The target was a DUF551 domain-containing protein from Caudoviricetes.

Target sequence: MITMAKVSKKQAEEVVAALKAKWPESEGYSHIDGPYLHDADHEEMRPGCWSISWEGAPVDSWAVHISCDEEFRAKHPAIHFEAMYSWCLGLYPAN

Starting minibinder: MPPDLAGLPPEERRRALRFRGRLQLHRELEAQGPAGIVLNILAFSSFAVAKAAFERAHPGVPFTEAMYEEVQRAVQAYIDAYVERELA

All structures and effects on binding were computed with a model, and none was measured.

The first trial made R15E, A16N, R18S and H26F in helix 1 of the starting binder, which served as the template, the best design so far. The predicted outcome for engagement of the target was a loss, and the template was kept. Binder R15 had rested against target Y36, R18 had formed a salt bridge with target E55, and H26 had lain against target Y85. The variant could not be placed reliably. Trading two arginines for an acid and a serine may have suited this acidic surface poorly.

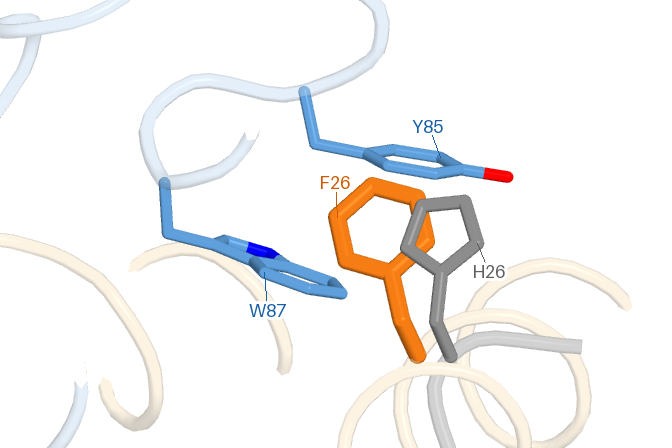
H26F is shown near target Y85 and W87, with the old side chain gray, the new one orange and target residues blue. Dashes in these pictures mark polar contacts in a single prediction; the description keeps to bonds found in a majority of the models.

Next came L23R and H26Q in helix 1, with V49F in helix 3. Of the two, template and variant, the better predicted binder was the variant, by far, and it became the template. L23 had contacted target M45 and Y85, whereas R23 lay against target Y85 and W87 and formed a salt bridge with target D41. Q26 kept the Y85 contact and added a hydrogen bond to W87, while F49 leaned on target D60, which V49 had only grazed. The pose shifted, bringing binder R27 to target E44 and Y85 but breaking the salt bridge from binder R20 to target E43. The new polar bonds plausibly helped, though no mutation could be credited alone.

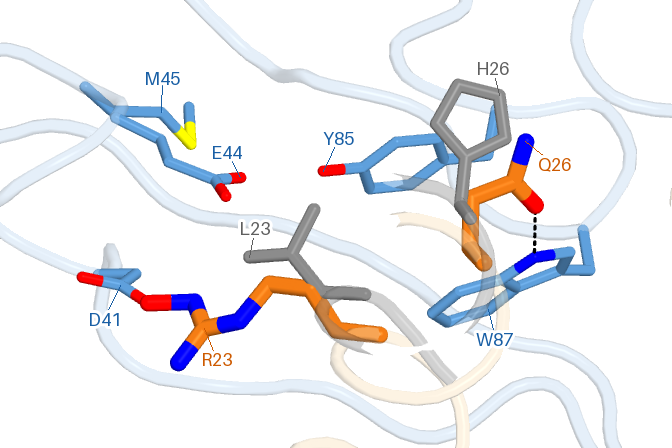
L23R and H26Q are shown with target D41, E44, M45, Y85 and W87.

The third trial combined R22E, R23M, S46D and F49M. According to the prediction, the variant bound far worse than the template and was dropped. Binder R22 had lain against target W87, R23 had paired with target D41, and loop residue S46 had hydrogen-bonded to target D60. No dependable pose remained. Removing two positive charges and adding two negative ones near target acids probably caused repulsion.

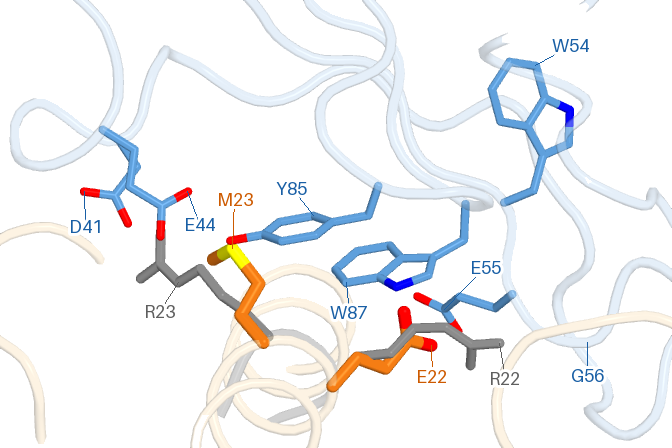
R23M and R22E are laid onto the template's pose near target D41, E55, Y85 and W87.

R22K, R27Y, F44L and Y68R followed. The computed outcome was a large loss, so none was kept. Binder R22 and F44 had both contacted target W87, R27 had bonded to target E44 and Y85, and Y68, in helix 4, had touched target Y29. The model found no trustworthy placement. Lysine preserves charge but lacks arginine's flat guanidinium group, and tyrosine cannot form a salt bridge; either change could have mattered.

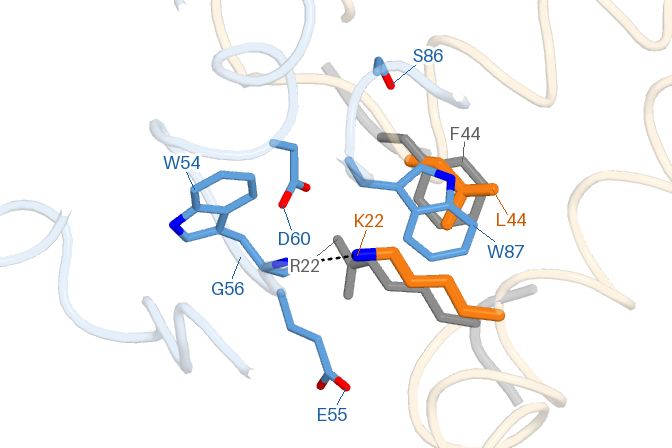
R22K and F44L are shown with target E55, D60, S86 and W87.

The fifth trial made A16Y, S45A and F49D. Between template and variant, the prediction favored the template, which stayed. Binder Y16 only brushed target H38 and D41, while A45 and D49 had no steady contact. Binder S46 also lost its hydrogen bonds to target D60, and R27 its bond to target Y85. An aspartate in place of the ring beside D60 may have pushed this edge of the interface apart.

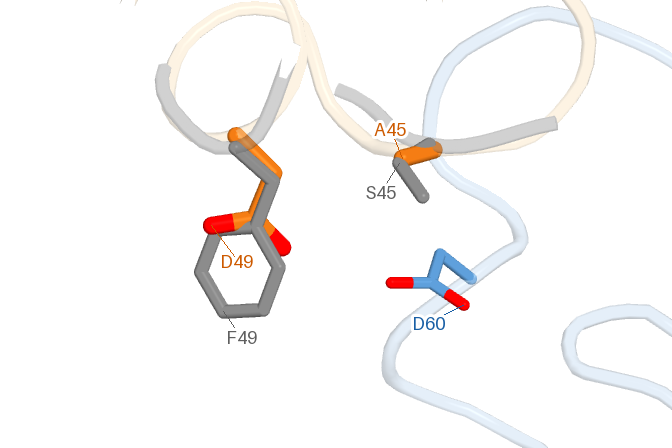
S45A and F49D are shown with target D60.

R23I, Q26M, F44M and Y68P were then tried together. The variant was predicted to bind far worse than the template and was discarded. It had no credible pose. Isoleucine and methionine could not reproduce the salt bridge from binder R23 to target D41 or the hydrogen bond from Q26 to target W87. Proline may also have disturbed helix 4 where it met target Y29.

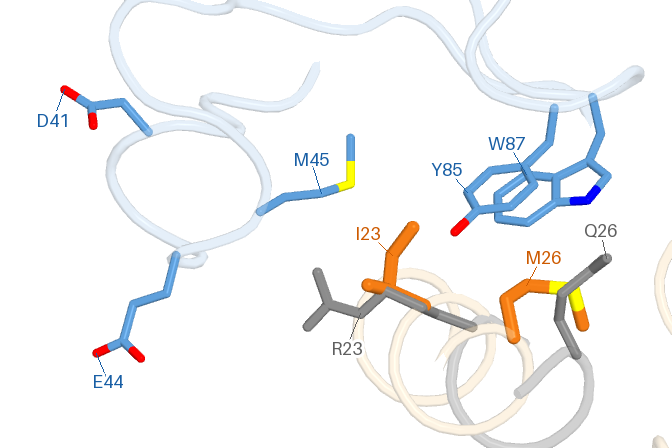
R23I and Q26M are shown with target D41, E44, M45, Y85 and W87.

The seventh trial paired P9S, in an early loop, with F44S in helix 2. The modelled outcome for engagement was an improvement, and both mutations entered the template. Position 9 had no steady target contact before or after. Binder S44 still touched target W87 but lacked the backbone hydrogen bond that F44 had made to target S86. The pose shifted, and binder R23 left target D41 for a salt bridge with target E43. A small side chain may have let the binder settle differently, but the contacts did not clearly explain the gain.

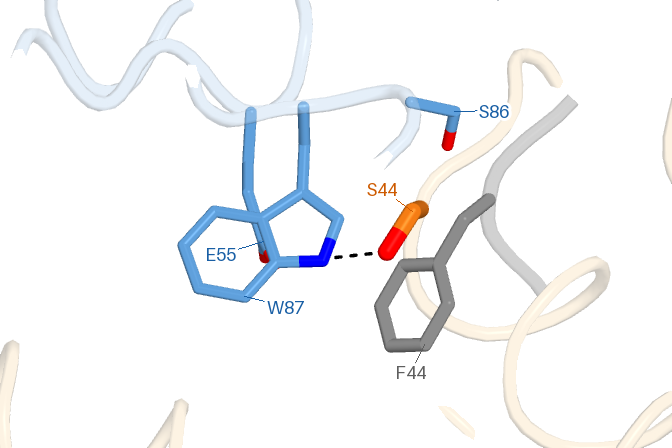
F44S is shown with target E55, S86 and W87.

R22P and Q26N came next, both in helix 1. The template was by far the better predicted binder of the two and was retained. Binder R22 had contacted target W87 and formed a salt bridge with target E55, and Q26 had hydrogen-bonded to W87. The variant's position was uncertain. Proline removed the charge and likely strained the helix, while asparagine may have been too short to stand in for glutamine.

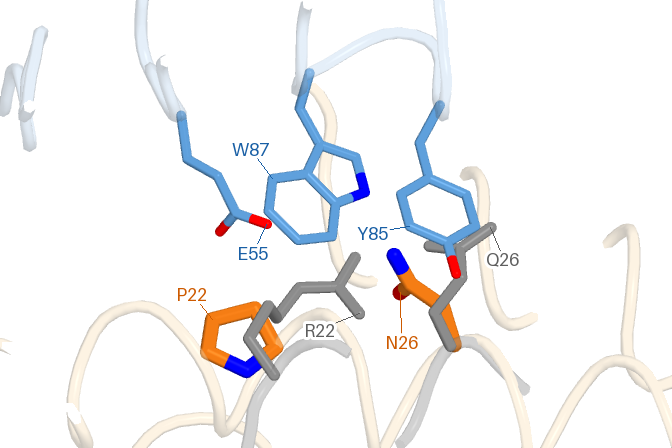
R22P and Q26N are laid onto the template's pose near target E55, Y85 and W87.

The ninth trial made R22Y and R23L. According to the prediction, binding was far worse than the template's, and both were rejected. The two arginines had touched target W87 while pairing with target E55 and E43, respectively. No convincing complex emerged. Tyrosine and leucine offer surface for an aromatic ring but no charge for the acids, which suggested that hydrophobic contact alone could not replace this pair.

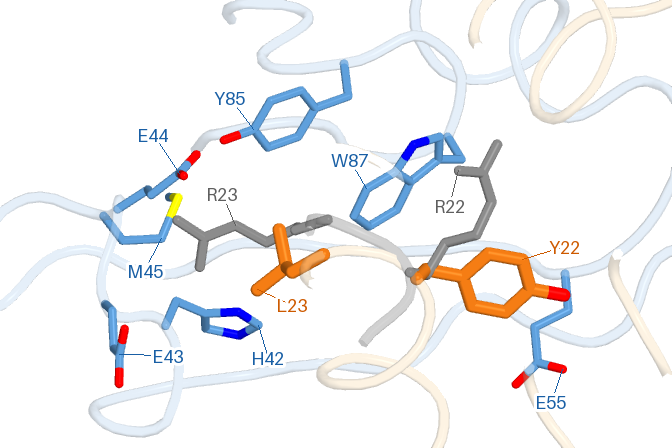
R23L and R22Y are shown with target E43, E55, Y85 and W87.

L5K, F19E, R20Y and F49Y were tested together. The predicted outcome was a steep loss, leaving the template unchanged. Binder F19, in helix 1, had nestled among target H38, E43, S53, W87 and C88, while R20 had bonded to target E43 and the backbone of H42. The variant could not be docked with confidence. Putting glutamate into the site of F19, next to an acid, was a likely cause, though it was not isolated.

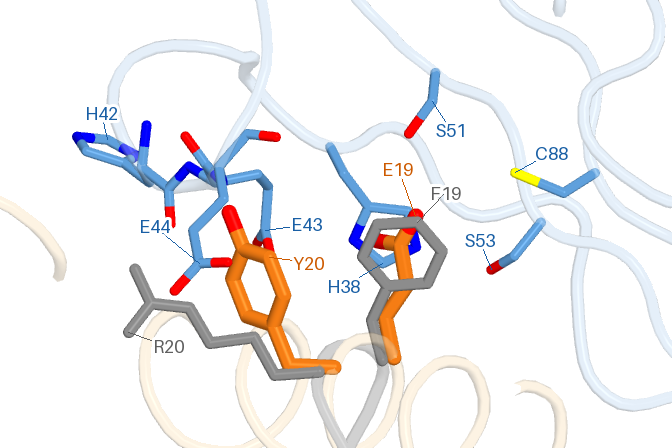
F19E and R20Y are laid onto the template's pose near target H38, H42, E43, S53 and C88.

The eleventh trial combined Q26A, S44Q and A57R. Of the two designs, the template was expected to bind far better, and it stayed. Binder Q26 and S44 had both contacted target W87, whereas A57, in helix 3, had no steady partner. The variant had no reliable pose. Alanine gave up the hydrogen bond at 26, and glutamine may have fitted poorly at 44.

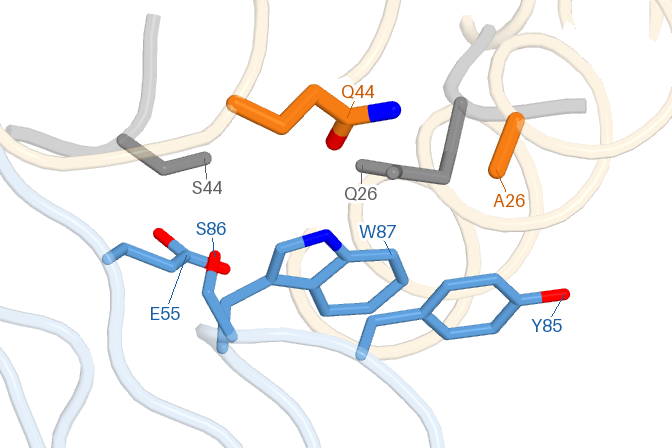
S44Q and Q26A are shown with target E55, Y85, S86 and W87.

L5Q and Q26Y followed. The model had this variant binding far worse than the template, so it was set aside. Binder Q5 lost the loop's leucine contact with target H42. Y26 lay against target W87, but without glutamine's hydrogen bond to it or its contact with target Y85. An aromatic ring seemed a poor substitute for the amide, although the change at 5 may have contributed.

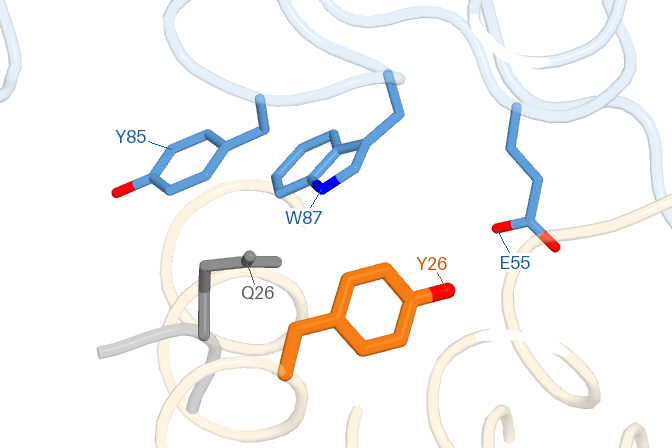
Q26Y is shown with target E55, Y85 and W87.

The thirteenth trial made L5F, E30R and A43Y. The computed effect on engagement was a large loss, and none was carried forward. Binder L5 had contacted target H42, while E30 and A43 had only skimmed target Y85 and E55, respectively. The variant could not be positioned reliably. Tyrosine may have crowded helix 2 against the target, but such light contacts explained little.

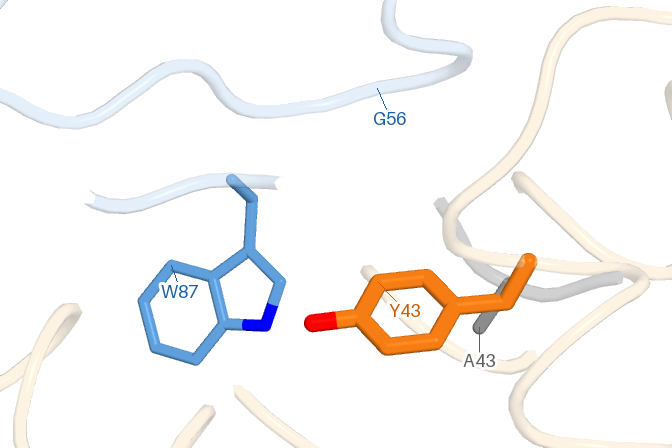
A43Y is shown with target G56 and W87.

D4E, R27Q, S45R and F49L came next. The better predicted binder was the template, which was kept. Binder R45 gained a salt bridge with target D60, but L49 only grazed that residue, and Q27 lost the arginine's hydrogen bond to target Y85. E4, like D4, just brushed target H42. The new salt bridge apparently did not offset the contacts given up.

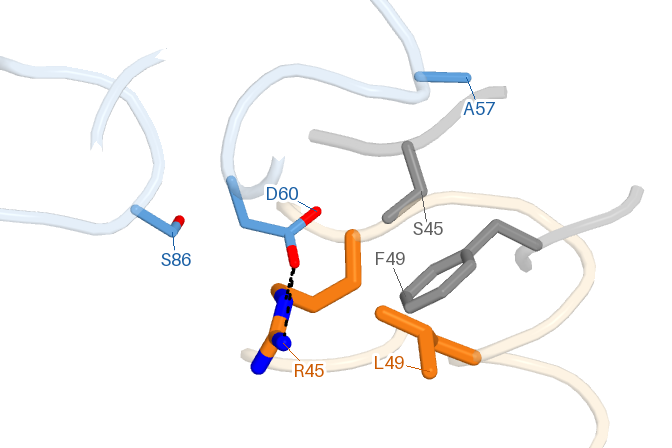
S45R and F49L are shown with target A57, D60 and S86.

The fifteenth trial combined the loop mutations A6E, L8Y and P62E with Y68R in helix 4. According to the prediction, the variant bound better than the template, and it took over that role. Binder E6 and E62 made no steady target contact, and Y8 exchanged leucine's contact with target H42 for a light touch on D39. R68 lay against target Y29, which Y68 had by then only skimmed. Arginine pairs well with aromatic rings and may have supplied the gain. However, Y68R was never isolated and had also been part of the fourth trial's losing set.

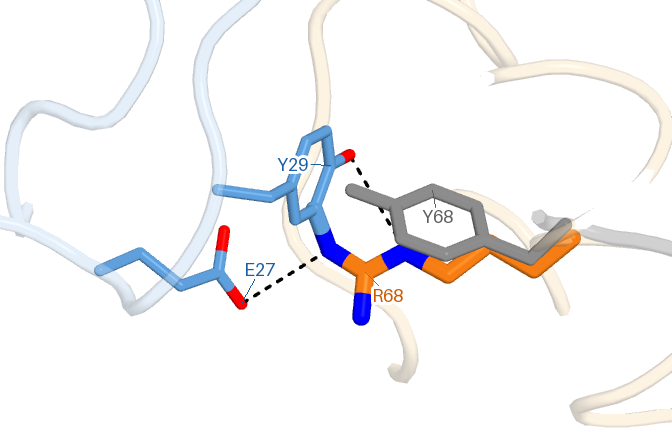
Y68R is shown with target E27 and Y29.

F19L and R68I were then paired. The predicted outcome was a large loss, and the template stood. Binder F19 had fitted among target H38, S53, W87 and C88, and R68 had lain against target Y29. No trustworthy pose was found. Both replacements were hydrophobic, so these sites may need the broad, flat groups that were removed.

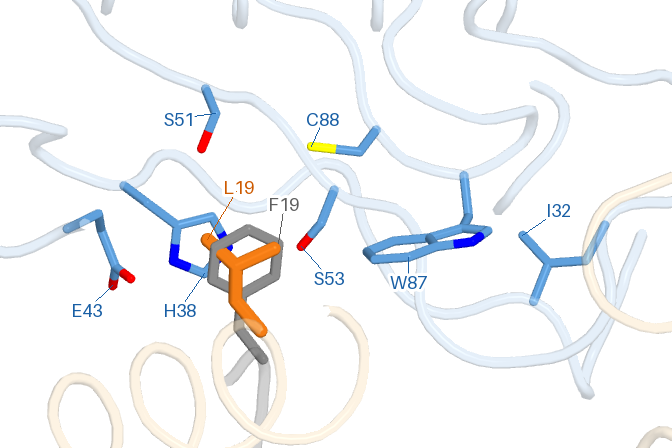
F19L is shown with target H38, S53, W87 and C88.

The seventeenth trial made R15M, R18Y, R23Y and F49K. The template was predicted to be much the better binder and was retained. Binder R15 had contacted target Y36, R18 had hydrogen-bonded to the backbone of target H31, and R23 had paired with target E43. The variant's placement was unresolved. Stripping three arginines from helix 1 probably weakened its attraction to the acidic surface, and F49K also removed the ring beside target D60.

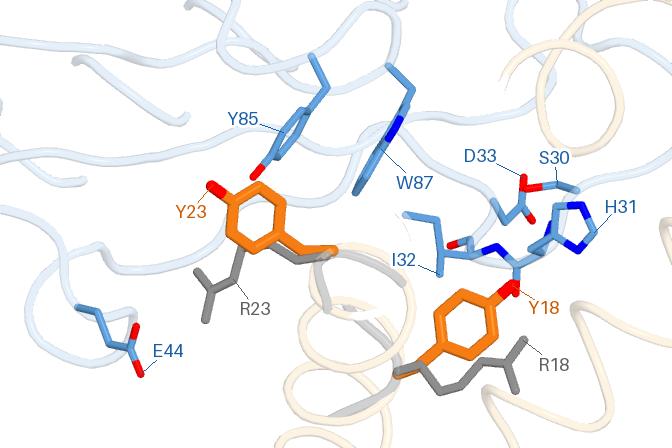
R23Y and R18Y are laid onto the template's pose near target H31, D33, E44, Y85 and W87.

A43E in helix 2 was then combined with I79K in helix 4. The variant was predicted to bind worse than the template and was not adopted. Binder K79 formed salt bridges with target D33 and E55, but E43 of the binder brought its own negative charge close to E55. The pose shifted, adding bonds from binder R18 and Q76 to D33 while separating S44 from E55, R68 from target Y29, and R27 from its hydrogen bond to target Y85. Repulsion and these losses seemed to outweigh the new pairs.

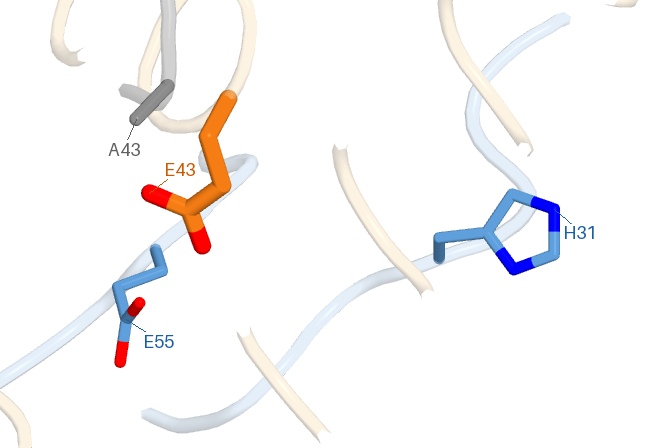
A43E is shown with target H31 and E55.

The best design came from the fifteenth trial and carried A6E, L8Y, P9S, L23R, H26Q, F44S, V49F, P62E and Y68R. It had a confidently modelled interface and was predicted to bind far better than the start.

Final sequence: MPPDLEGYSPEERRRALRFRGRRQLQRELEAQGPAGIVLNILASSSFAFAKAAFERAHPGVEFTEAMREEVQRAVQAYIDAYVERELA

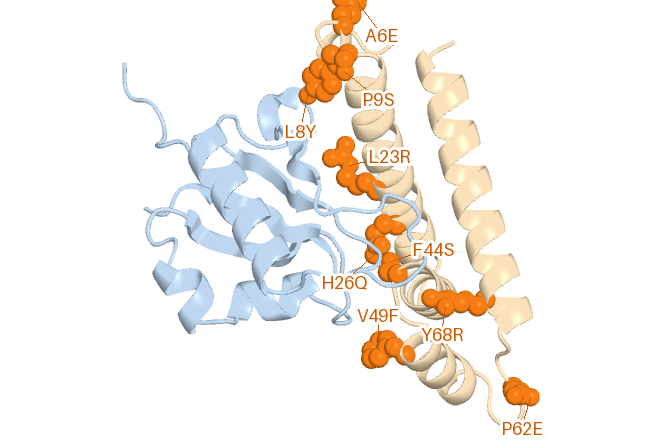
The final complex is shown with the target pale blue, the binder pale orange and side chains that differ from the start as orange spheres.

The predictions favored a binder whose first helix met the target's mix of aromatic rings and acids, although mutations always came in groups and individual preferences remained inferences. That helix was best with phenylalanine at 19, against target H38, S53, W87 and C88, and glutamine at 26, touching target Y85 and hydrogen-bonding to W87. Arginines at 22, 23 and 27 paired with target E55, E43 and E44 while also engaging W87 or Y85, and those at 15 and 18 reached target Y36 and H31.

Around this core, the models favored a small serine at binder 44 near target E55, serine at 46 and phenylalanine at 49 beside target D60, and arginine at 68 against target Y29. They disfavored sets of mutations that put acids near target E55 or D60, replaced the helix 1 arginines, altered F19 or Q26, or placed proline in a contacting helix. New salt bridges at the edge did not pay off when existing contacts were lost with them.